# Side-chain preferences of a minibinder against an actinomycete histidine kinase

A tyrosine projects from a helix in the middle of the site studied here, with a phenylalanine beside it. The target is a histidine kinase from Actinomycetes, possibly a single domain of it, and the binder is a 72-residue miniprotein that presents its second and third helices to this surface. Structures and outcomes alike are calculated, with no experiment behind either.

Target sequence: MAAALSALIADSPVPVDLRVPDDTSVPAAVEAAAYFVVSEALTNAAKHAGAQRCEVTLAGTADGGLTVRVRDDGRGGADPDGAGLDGLRRRVEALDGILSVQSPAGGPTVLSAEFPCAS

Starting binder: MSIEERARKYGLENLSLEEAIRKLKEFNRRLRELFANYDPSDAEIIEELEYLMARLILIIEIKARRREEAQQ

Computed backbone of the complex, before any changes:
Amino acid sequence: MAAALSALIADSPVPVDLRVPDDTSVPAAVEAAAYFVVSEALTNAAKHAGAQRCEVTLAGTADGGLTVRVRDDGRGGADPDGAGLDGLRRRVEALDGILSVQSPAGGPTVLSAEFPCAS
Amino acid sequence: MSIEERARKYGLENLSLEEAIRKLKEFNRRLRELFANYDPSDAEIIEELEYLMARLILIIEIKARRREEAQQ
């Protein structure tokens, strides 16, 4: 997963700091969803937030799940309940995950996806 | 399995690192489009795309690791 995410951020018009565990023991669907989450968050940061830098952190949870966090230093003001996040929330929730977005006016925007351990 | 599906699968595993990355990005864009206009009837197509993306993520990891090892 780290190599695929590194390739994704290499195309980003803004610098991205990436932190990924050395291995992943999560299901394939969770890996694909994590890639999708990062992709969507970076697109939003570049196109809509005017961000100059992003931070992407993936981390395993204590119960064997995965968290994905994307922080951008853009203008903020994204509506956590807006229609633009519906597809992303739908993907995360289909895997029994939780999507949270914090985007105060003036920034920063922090998007977090939490995926539980495989059942 | 159709001849076209078999050929696509074969070509997927024979992709270079750079080609696999491009294909992963292509499939991700298609997934974005499906979620932008979500219809429950698209569930099978979405699952297929996610499966293909997961395979590409694995292929990319393997090929990237081999490239790093060769450079040491």
């Amino acid at each position: 997963m780290a190599a695929a995410l590194s390739a994704l951020i290499a195309d980003s018009p803004v610098p991205v700091d990436l932190r990924v565990p050395d291995d992943t023991s999560v299901p394939a669907a969770v890996e694909a969803a994590a890639y999708f989450v990062v992709s969507e968050a970076l697109t939003n940061a570049a196109k809509h937030a005017g961000a100059q830098r992003c931070e992407v952190t993936l981390a395993g949870t204590a119960d064997g799940g995965l968290t994905v966090r994307v922080r951008d230093d853009g203008r903020g003001g994204a509506d956590p309940d807006g229609a633009g996040l519906d597809g992303l929330r739908r993907r995360v929730e289909a895997l029994d995950g939780i999507l949270s977005v914090q985007s105060p006016a003036g920034g920063p925007t922090v998007l977090s996806a939490e995926f539980p351990c495989a059942s | 399995m159709s001849i076209e599906e078999r050929a696509r699968k074969y070509g997927l595993e024979n992709l270079s690192l750079e080609e696999a990355i491009r294909k992963l990005k292509e499939f991700n864009r298609r997934l974005r489009e499906l979620f932008a206009n979500y219809d429950p009837s698209d569930a099978e197509i979405i699952e297929e795309l996610e499966y293909l993306m997961a395979r590409l993520i694995l292929i990319i990891e393997i090929k990237a690791r081999r490239r790093e090892e060769a450079q040491q």

Each round is compared with the parent sequence, meaning the best design up to that point.

## 1. E50N

E50N, in the binder's third helix, is predicted to be neutral, and the parent sequence stands. Glu50 forms a salt bridge with target Arg91, whereas Asn50 hydrogen-bonds to the arginine and still lies against it. An uncharged polar partner appears to suffice here.

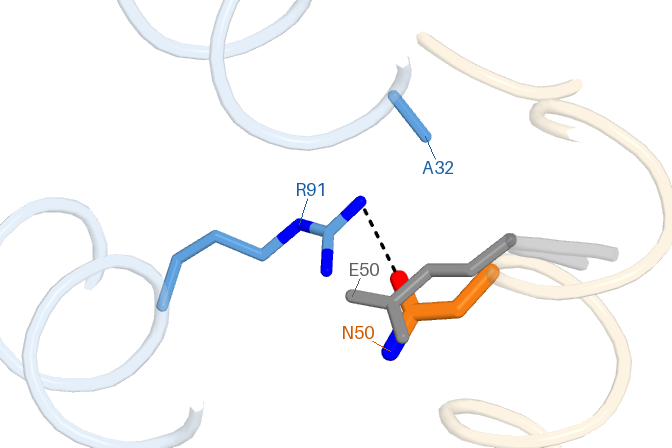
E50N with target Ala32 and Arg91, showing the old side chain in gray, the new one in orange and target residues in blue. The close-ups each come from a single predicted structure, whose polar contacts are dashed; a bond that most other predictions lack is treated as absent in the text.

## 2. N14D/Y38P

The loop replacements N14D/Y38P leave predicted affinity essentially unchanged and are not kept. Binder position 14 has no lasting target contact in either form. Pro38 rests on target Arg90 as Tyr38 does, while binder Phe35 exchanges its packing on that arginine for a backbone hydrogen bond.

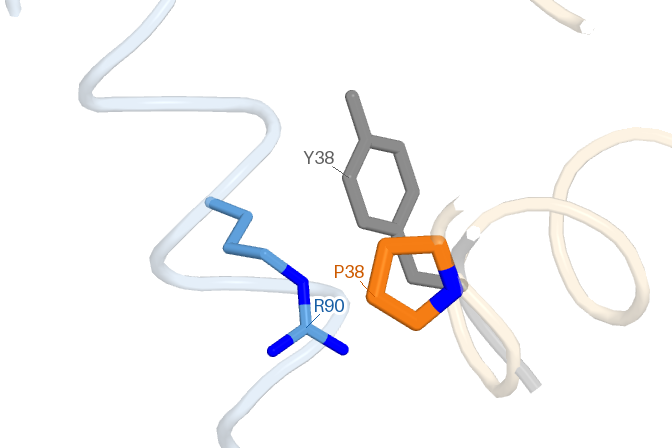
Y38P beside target Arg90.

## 3. F35H

F35H, in the second helix, is favored by the calculation and enters the parent sequence. Phe35 lies against target Phe36, Gly87, Arg90 and Arg91. His35 gives up Arg91 but keeps the others, and hydrogen-bonds to Arg90 through both side chain and backbone. A smaller, more polar ring plausibly suits a patch bordered by arginines, although size and polarity change together here.

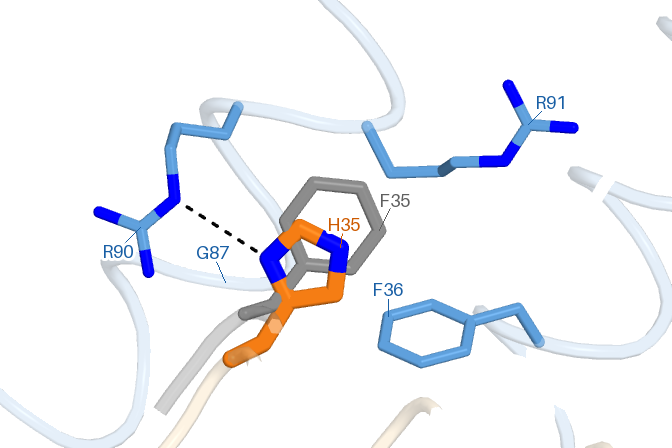
F35H among target Phe36, Gly87, Arg90 and Arg91.

## 4. I21V/H35K

With I21V/H35K, predicted affinity falls sharply, and the pair is discarded. In the second helix, the shorter Val21 scarcely reaches target Ala7, on which Ile21 rests. Lys35 leaves the histidine's patch and only grazes target Glu40, while binder Leu31 and Arg32 lose target Phe36. Repulsion between lysine and the target's arginines is a likely contributor, but the replacements are not tested separately.

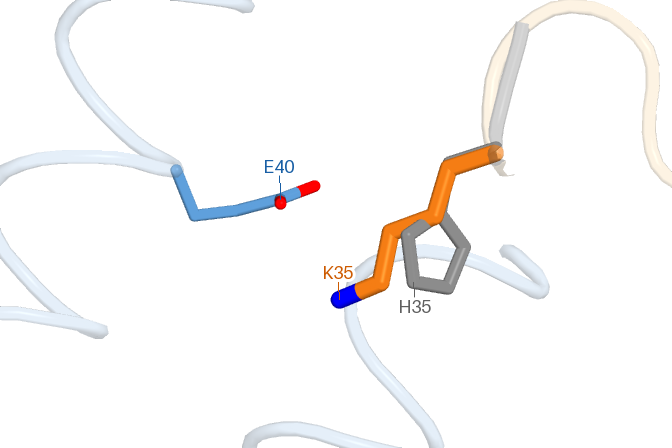
H35K near target Glu40, with the old binder overlaid on the new pose.

## 5. A54G/L58R

A54G/L58R, both in the third helix, is predicted to be beneficial and is carried forward. Ala54 sits against target Ala28, whereas Gly54 only brushes target Ala28, Glu31 and Ala32. Binder position 58 has no stable contact before or after. Removing a methyl group might ease the approach of the helix, but the contacts offer no clear explanation, and neither replacement can be credited alone.

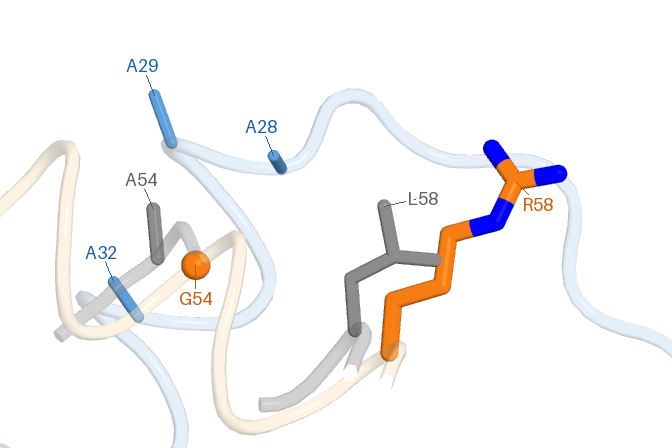
A54G/L58R with target Ala28, Ala29 and Ala32.

## 6. L24E/E50D/I57F/I60D

The calculation strongly disfavors L24E/E50D/I57F/I60D, so the parent sequence remains. No reliable complex is obtained, and only the old contacts can be read. Binder Leu24 covers target Tyr35, Glu50 pairs with target Arg91, Ile57 lies on target Met1, Ala4, Glu31 and Tyr35, and Ile60 on target Ala3 and Ala4. Carboxylates at 24 and 60 would be costly to bury, and a ring at 57 may crowd its site, but the individual effects are unknown.

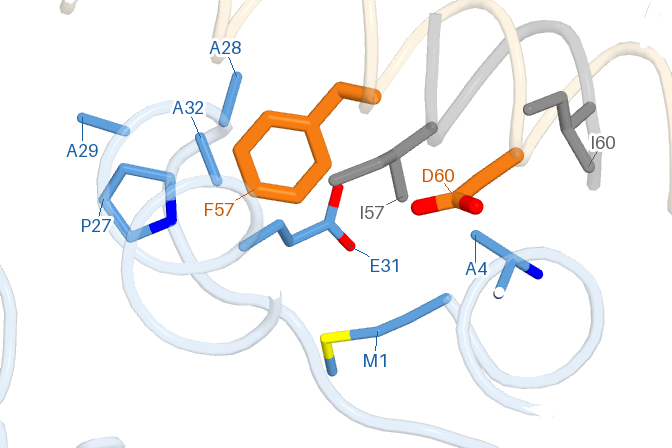
I57F and I60D, with the variant placed on the earlier pose beside target Met1, Ala4, Pro27, Ala28, Ala29, Glu31 and Ala32.

## 7. H35V/Y38P

H35V/Y38P makes no appreciable difference to predicted affinity and is set aside. Val35 packs against target Phe36, Gly87 and Arg91, keeping the backbone hydrogen bond to Arg90 but not the histidine's side-chain bond. Pro38 takes over the tyrosine's contact with target Arg90. Nonpolar packing seems able to compensate for the lost polar interaction.

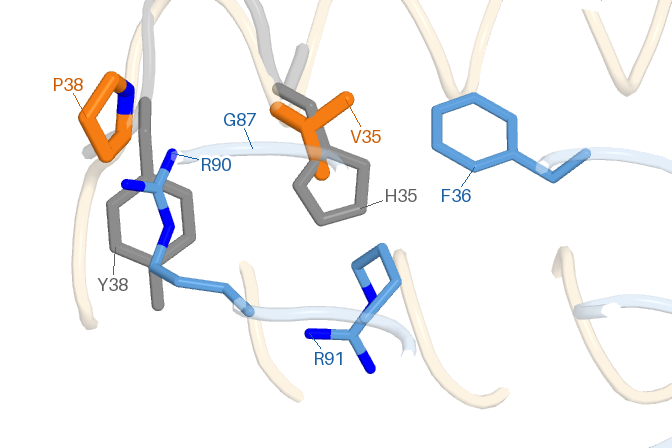
H35V/Y38P with target Phe36, Gly87, Arg90 and Arg91.

## 8. L24N/L31M

L24N/L31M, in the second helix, is predicted to be highly deleterious and is rejected. The binder shifts, and Asn24 meets target Leu8 where Leu24 covers target Tyr35. Met31 retains the leucine's contact with target Phe36, but binder Asn28, Arg32 and His35 lose their packing on these aromatic residues. The polar replacement at 24 is the likelier cause, though it is not isolated.

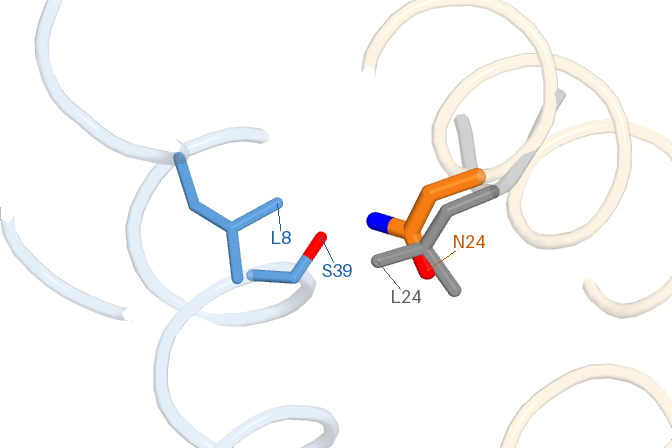
L24N with target Leu8 and Ser39, the old binder superimposed on the new pose.

## 9. K25L

K25L lowers predicted affinity, so the second helix keeps its lysine. Lys25 lies along target Ala7, hydrogen-bonds to its backbone and forms a salt bridge with target Asp11. Leu25 can make neither polar interaction and only skims target Leu8, Asp11 and Tyr35. This single replacement suggests that the lysine's reach and charged tip matter.

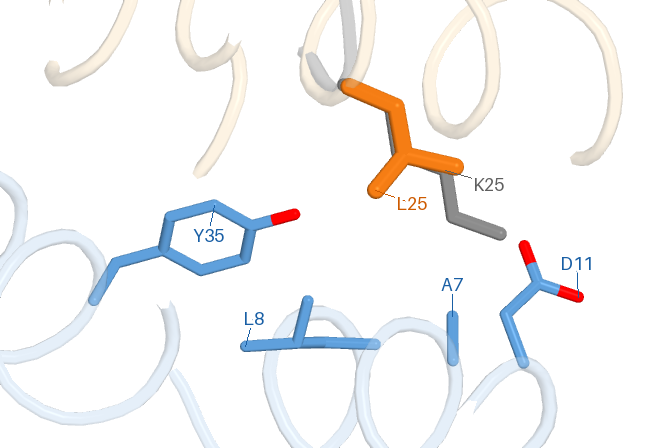
K25L with target Ala7, Leu8, Asp11 and Tyr35.

## 10. H35V

On its own, H35V is predicted to be neutral, and the parent sequence is unchanged. Valine again packs on target Phe36, Gly87 and Arg91, now without any hydrogen bond to Arg90. Nearby, binder Arg32 gains a hydrogen bond to target Ser39, and binder Ile46 reaches target Arg91. The histidine's bonds are thus replaceable, and its advantage over phenylalanine may owe more to compactness than to polarity.

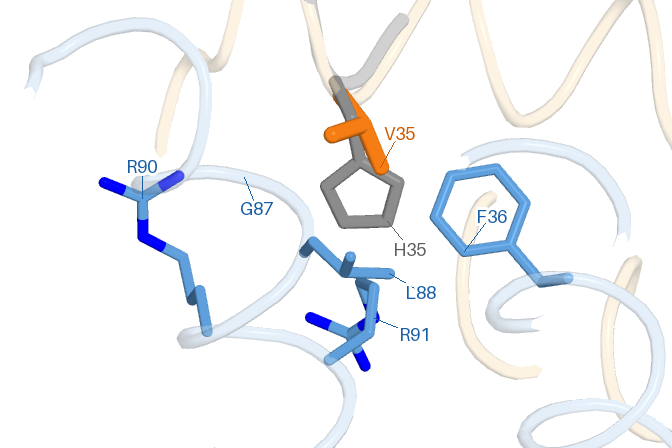
H35V among target Phe36, Gly87, Leu88, Arg90 and Arg91.

## 11. G54Y

G54Y is disfavored by the calculation, and glycine stays. Tyr54 packs against target Ala28, replacing the glycine's light contact with target Ala28, Glu31 and Ala32. A firmer contact is therefore not necessarily an improvement. The helices probably pass too closely here to accommodate a large ring comfortably.

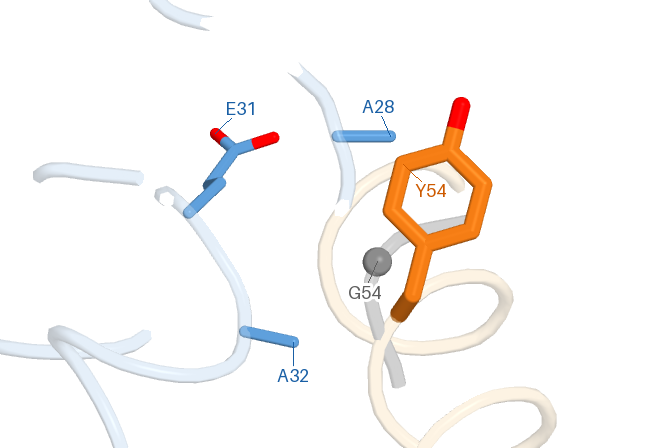
G54Y facing target Ala28, Glu31 and Ala32.

## 12. N28E/H35E/Y38G/G54A

Predicted affinity falls steeply with N28E/H35E/Y38G/G54A, and none of these replacements is retained. Glu28 keeps the asparagine's contacts with target Tyr35 and Ser39 and adds a hydrogen bond to the tyrosine. Glu35 forms salt bridges with target Arg90 and Arg91 but abandons Phe36 and Gly87. Gly38 loses target Arg90, and Ala54 only grazes target Ala28 and Ala32. The new polar bonds may fail to repay the lost packing and the cost of desolvating carboxylates, although blame cannot be apportioned.

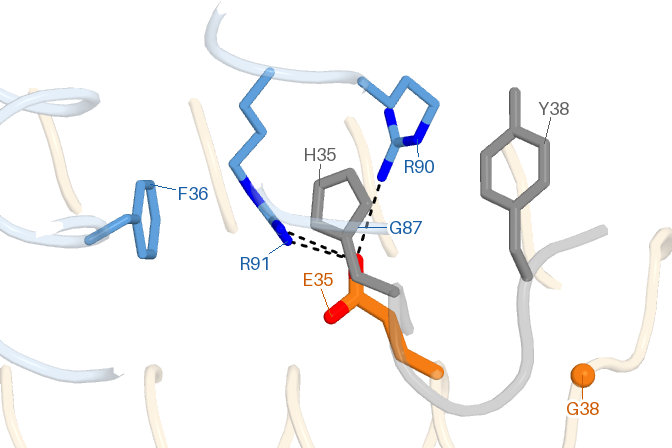
H35E and Y38G with target Phe36, Gly87, Arg90 and Arg91.

## 13. K9M/H35V/A36D/D39H

Predicted affinity rises with K9M/H35V/A36D/D39H, and this variant becomes the parent sequence. Val35 packs on target Phe36, Gly87 and Arg91, as in round 10. Binder positions 9, in the first helix, and 39, in a loop, have no persistent target contact before or after. Asp36, replacing an alanine that has none either, brings a like charge near target Glu40. Since H35V alone is neutral, the gain presumably involves the other replacements, but the contacts do not explain it.

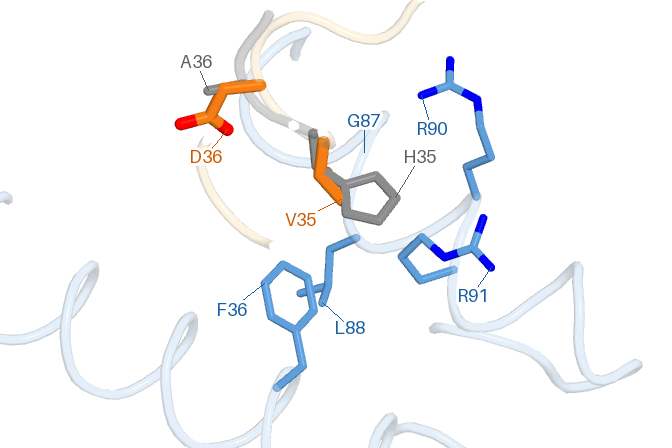
H35V and A36D with target Phe36, Gly87, Leu88, Arg90 and Arg91.

## 14. Y38P

Y38P alone is predicted to be neutral and is not adopted. Proline makes only slight contact with target Arg90, on which the tyrosine rests, while the backbone of binder Val35 gains a hydrogen bond to that arginine. The two effects may offset each other.

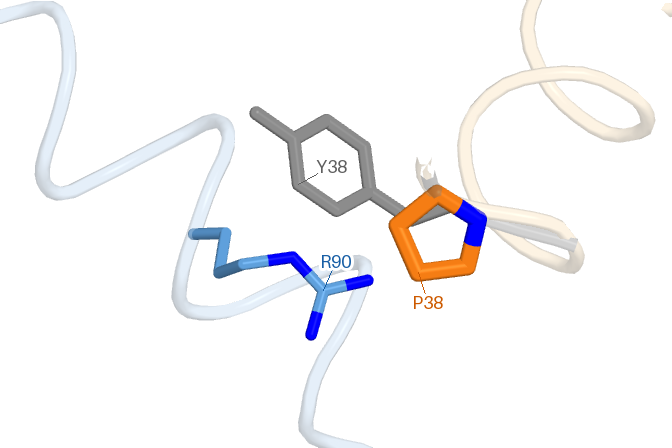
Y38P next to target Arg90.

## 15. M1P/Y38P

The calculation neither favors nor disfavors M1P/Y38P, so the parent sequence holds. The binder's first residue has no stable target contact either way. Pro38 packs on target Arg90 in place of the tyrosine, and the backbone bond from binder Val35 recurs, while binder Ile46 loses target Arg91. Again, this loop appears not to need an aromatic ring.

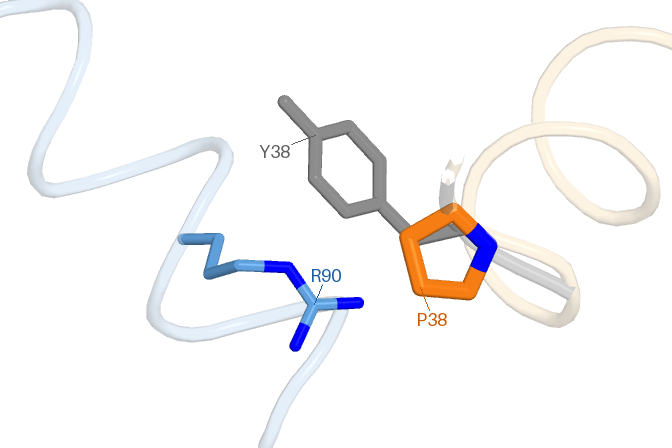
The Y38P replacement and target Arg90.

## 16. K25L/N28D/R32K/I57E

K25L/N28D/R32K/I57E is predicted to be severely deleterious and is discarded. The variant cannot be placed on the target with confidence. In the parent sequence, Lys25 pairs with target Asp11, Asn28 engages target Tyr35 and Ser39, and Arg32 bonds to target Ser39 and Glu40. Glu57 would put a charge into the isoleucine's largely nonpolar seat, beside target Glu31. Only K25L is shown to be unfavorable by itself, so the shares of the others remain uncertain.

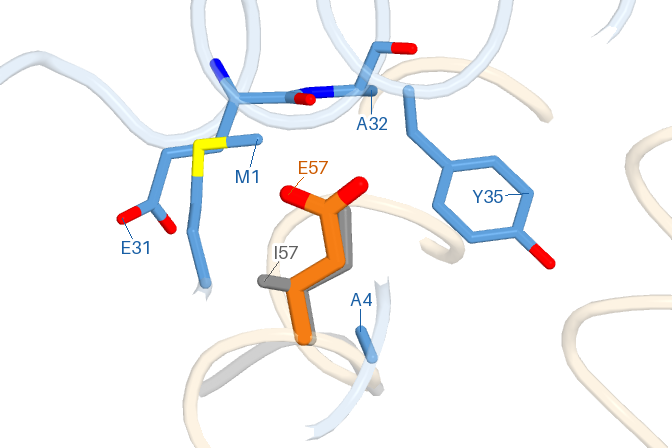
I57E, with the variant placed on the earlier pose beside target Met1, Ala4, Glu31, Ala32 and Tyr35.

## What the target asks of a binder

The best design is that of round 13, which differs from the start by K9M/F35V/A36D/D39H/A54G/L58R. Its predicted affinity is far higher, and its interface is modelled with confidence.

Final binder: MSIEERARMYGLENLSLEEAIRKLKEFNRRLRELVDNYHPSDAEIIEELEYLMGRLIRIIEIKARRREEAQQ

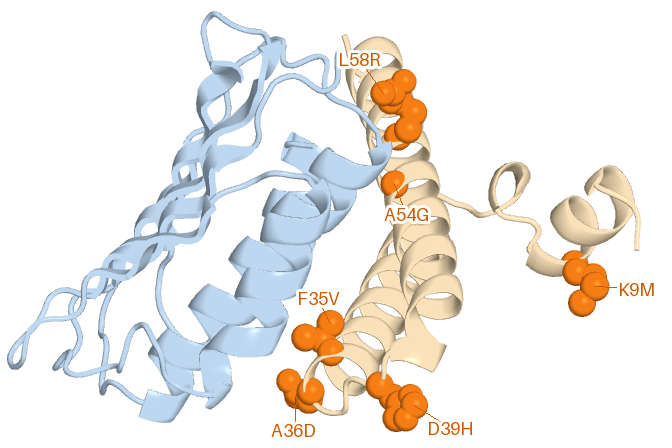
The whole final complex, with the target in pale blue, the binder in pale orange and side chains that differ from the start as orange spheres.

The predictions favor nonpolar cover for the target's aromatic pair and first helix. Binder Leu24 and Ile57 meet target Tyr35, Leu31 meets target Phe36, and Ile21, Ile57 and Ile60 lie along the first helix. Variants with polar or charged residues at 24, 57 or 60 fare badly, though always in combination with other replacements.

Among the polar contacts, the calculation most directly supports binder Lys25, opposite target Asp11. The final design also keeps Asn28 and Arg32 against target Ser39, Arg32 paired with target Glu40, and Glu61 bonded to the target's N-terminal backbone, although none is tested alone.

At binder position 35, the predictions favor a compact, uncharged residue, histidine or valine, against target Phe36 and Gly87, and variants carrying either lysine or glutamate there are strongly disfavored. Position 54 is best kept small, avoiding bulk such as tyrosine. More latitude is predicted beside the target's arginines, where binder position 38 accepts tyrosine or proline and position 50 accepts glutamate or asparagine.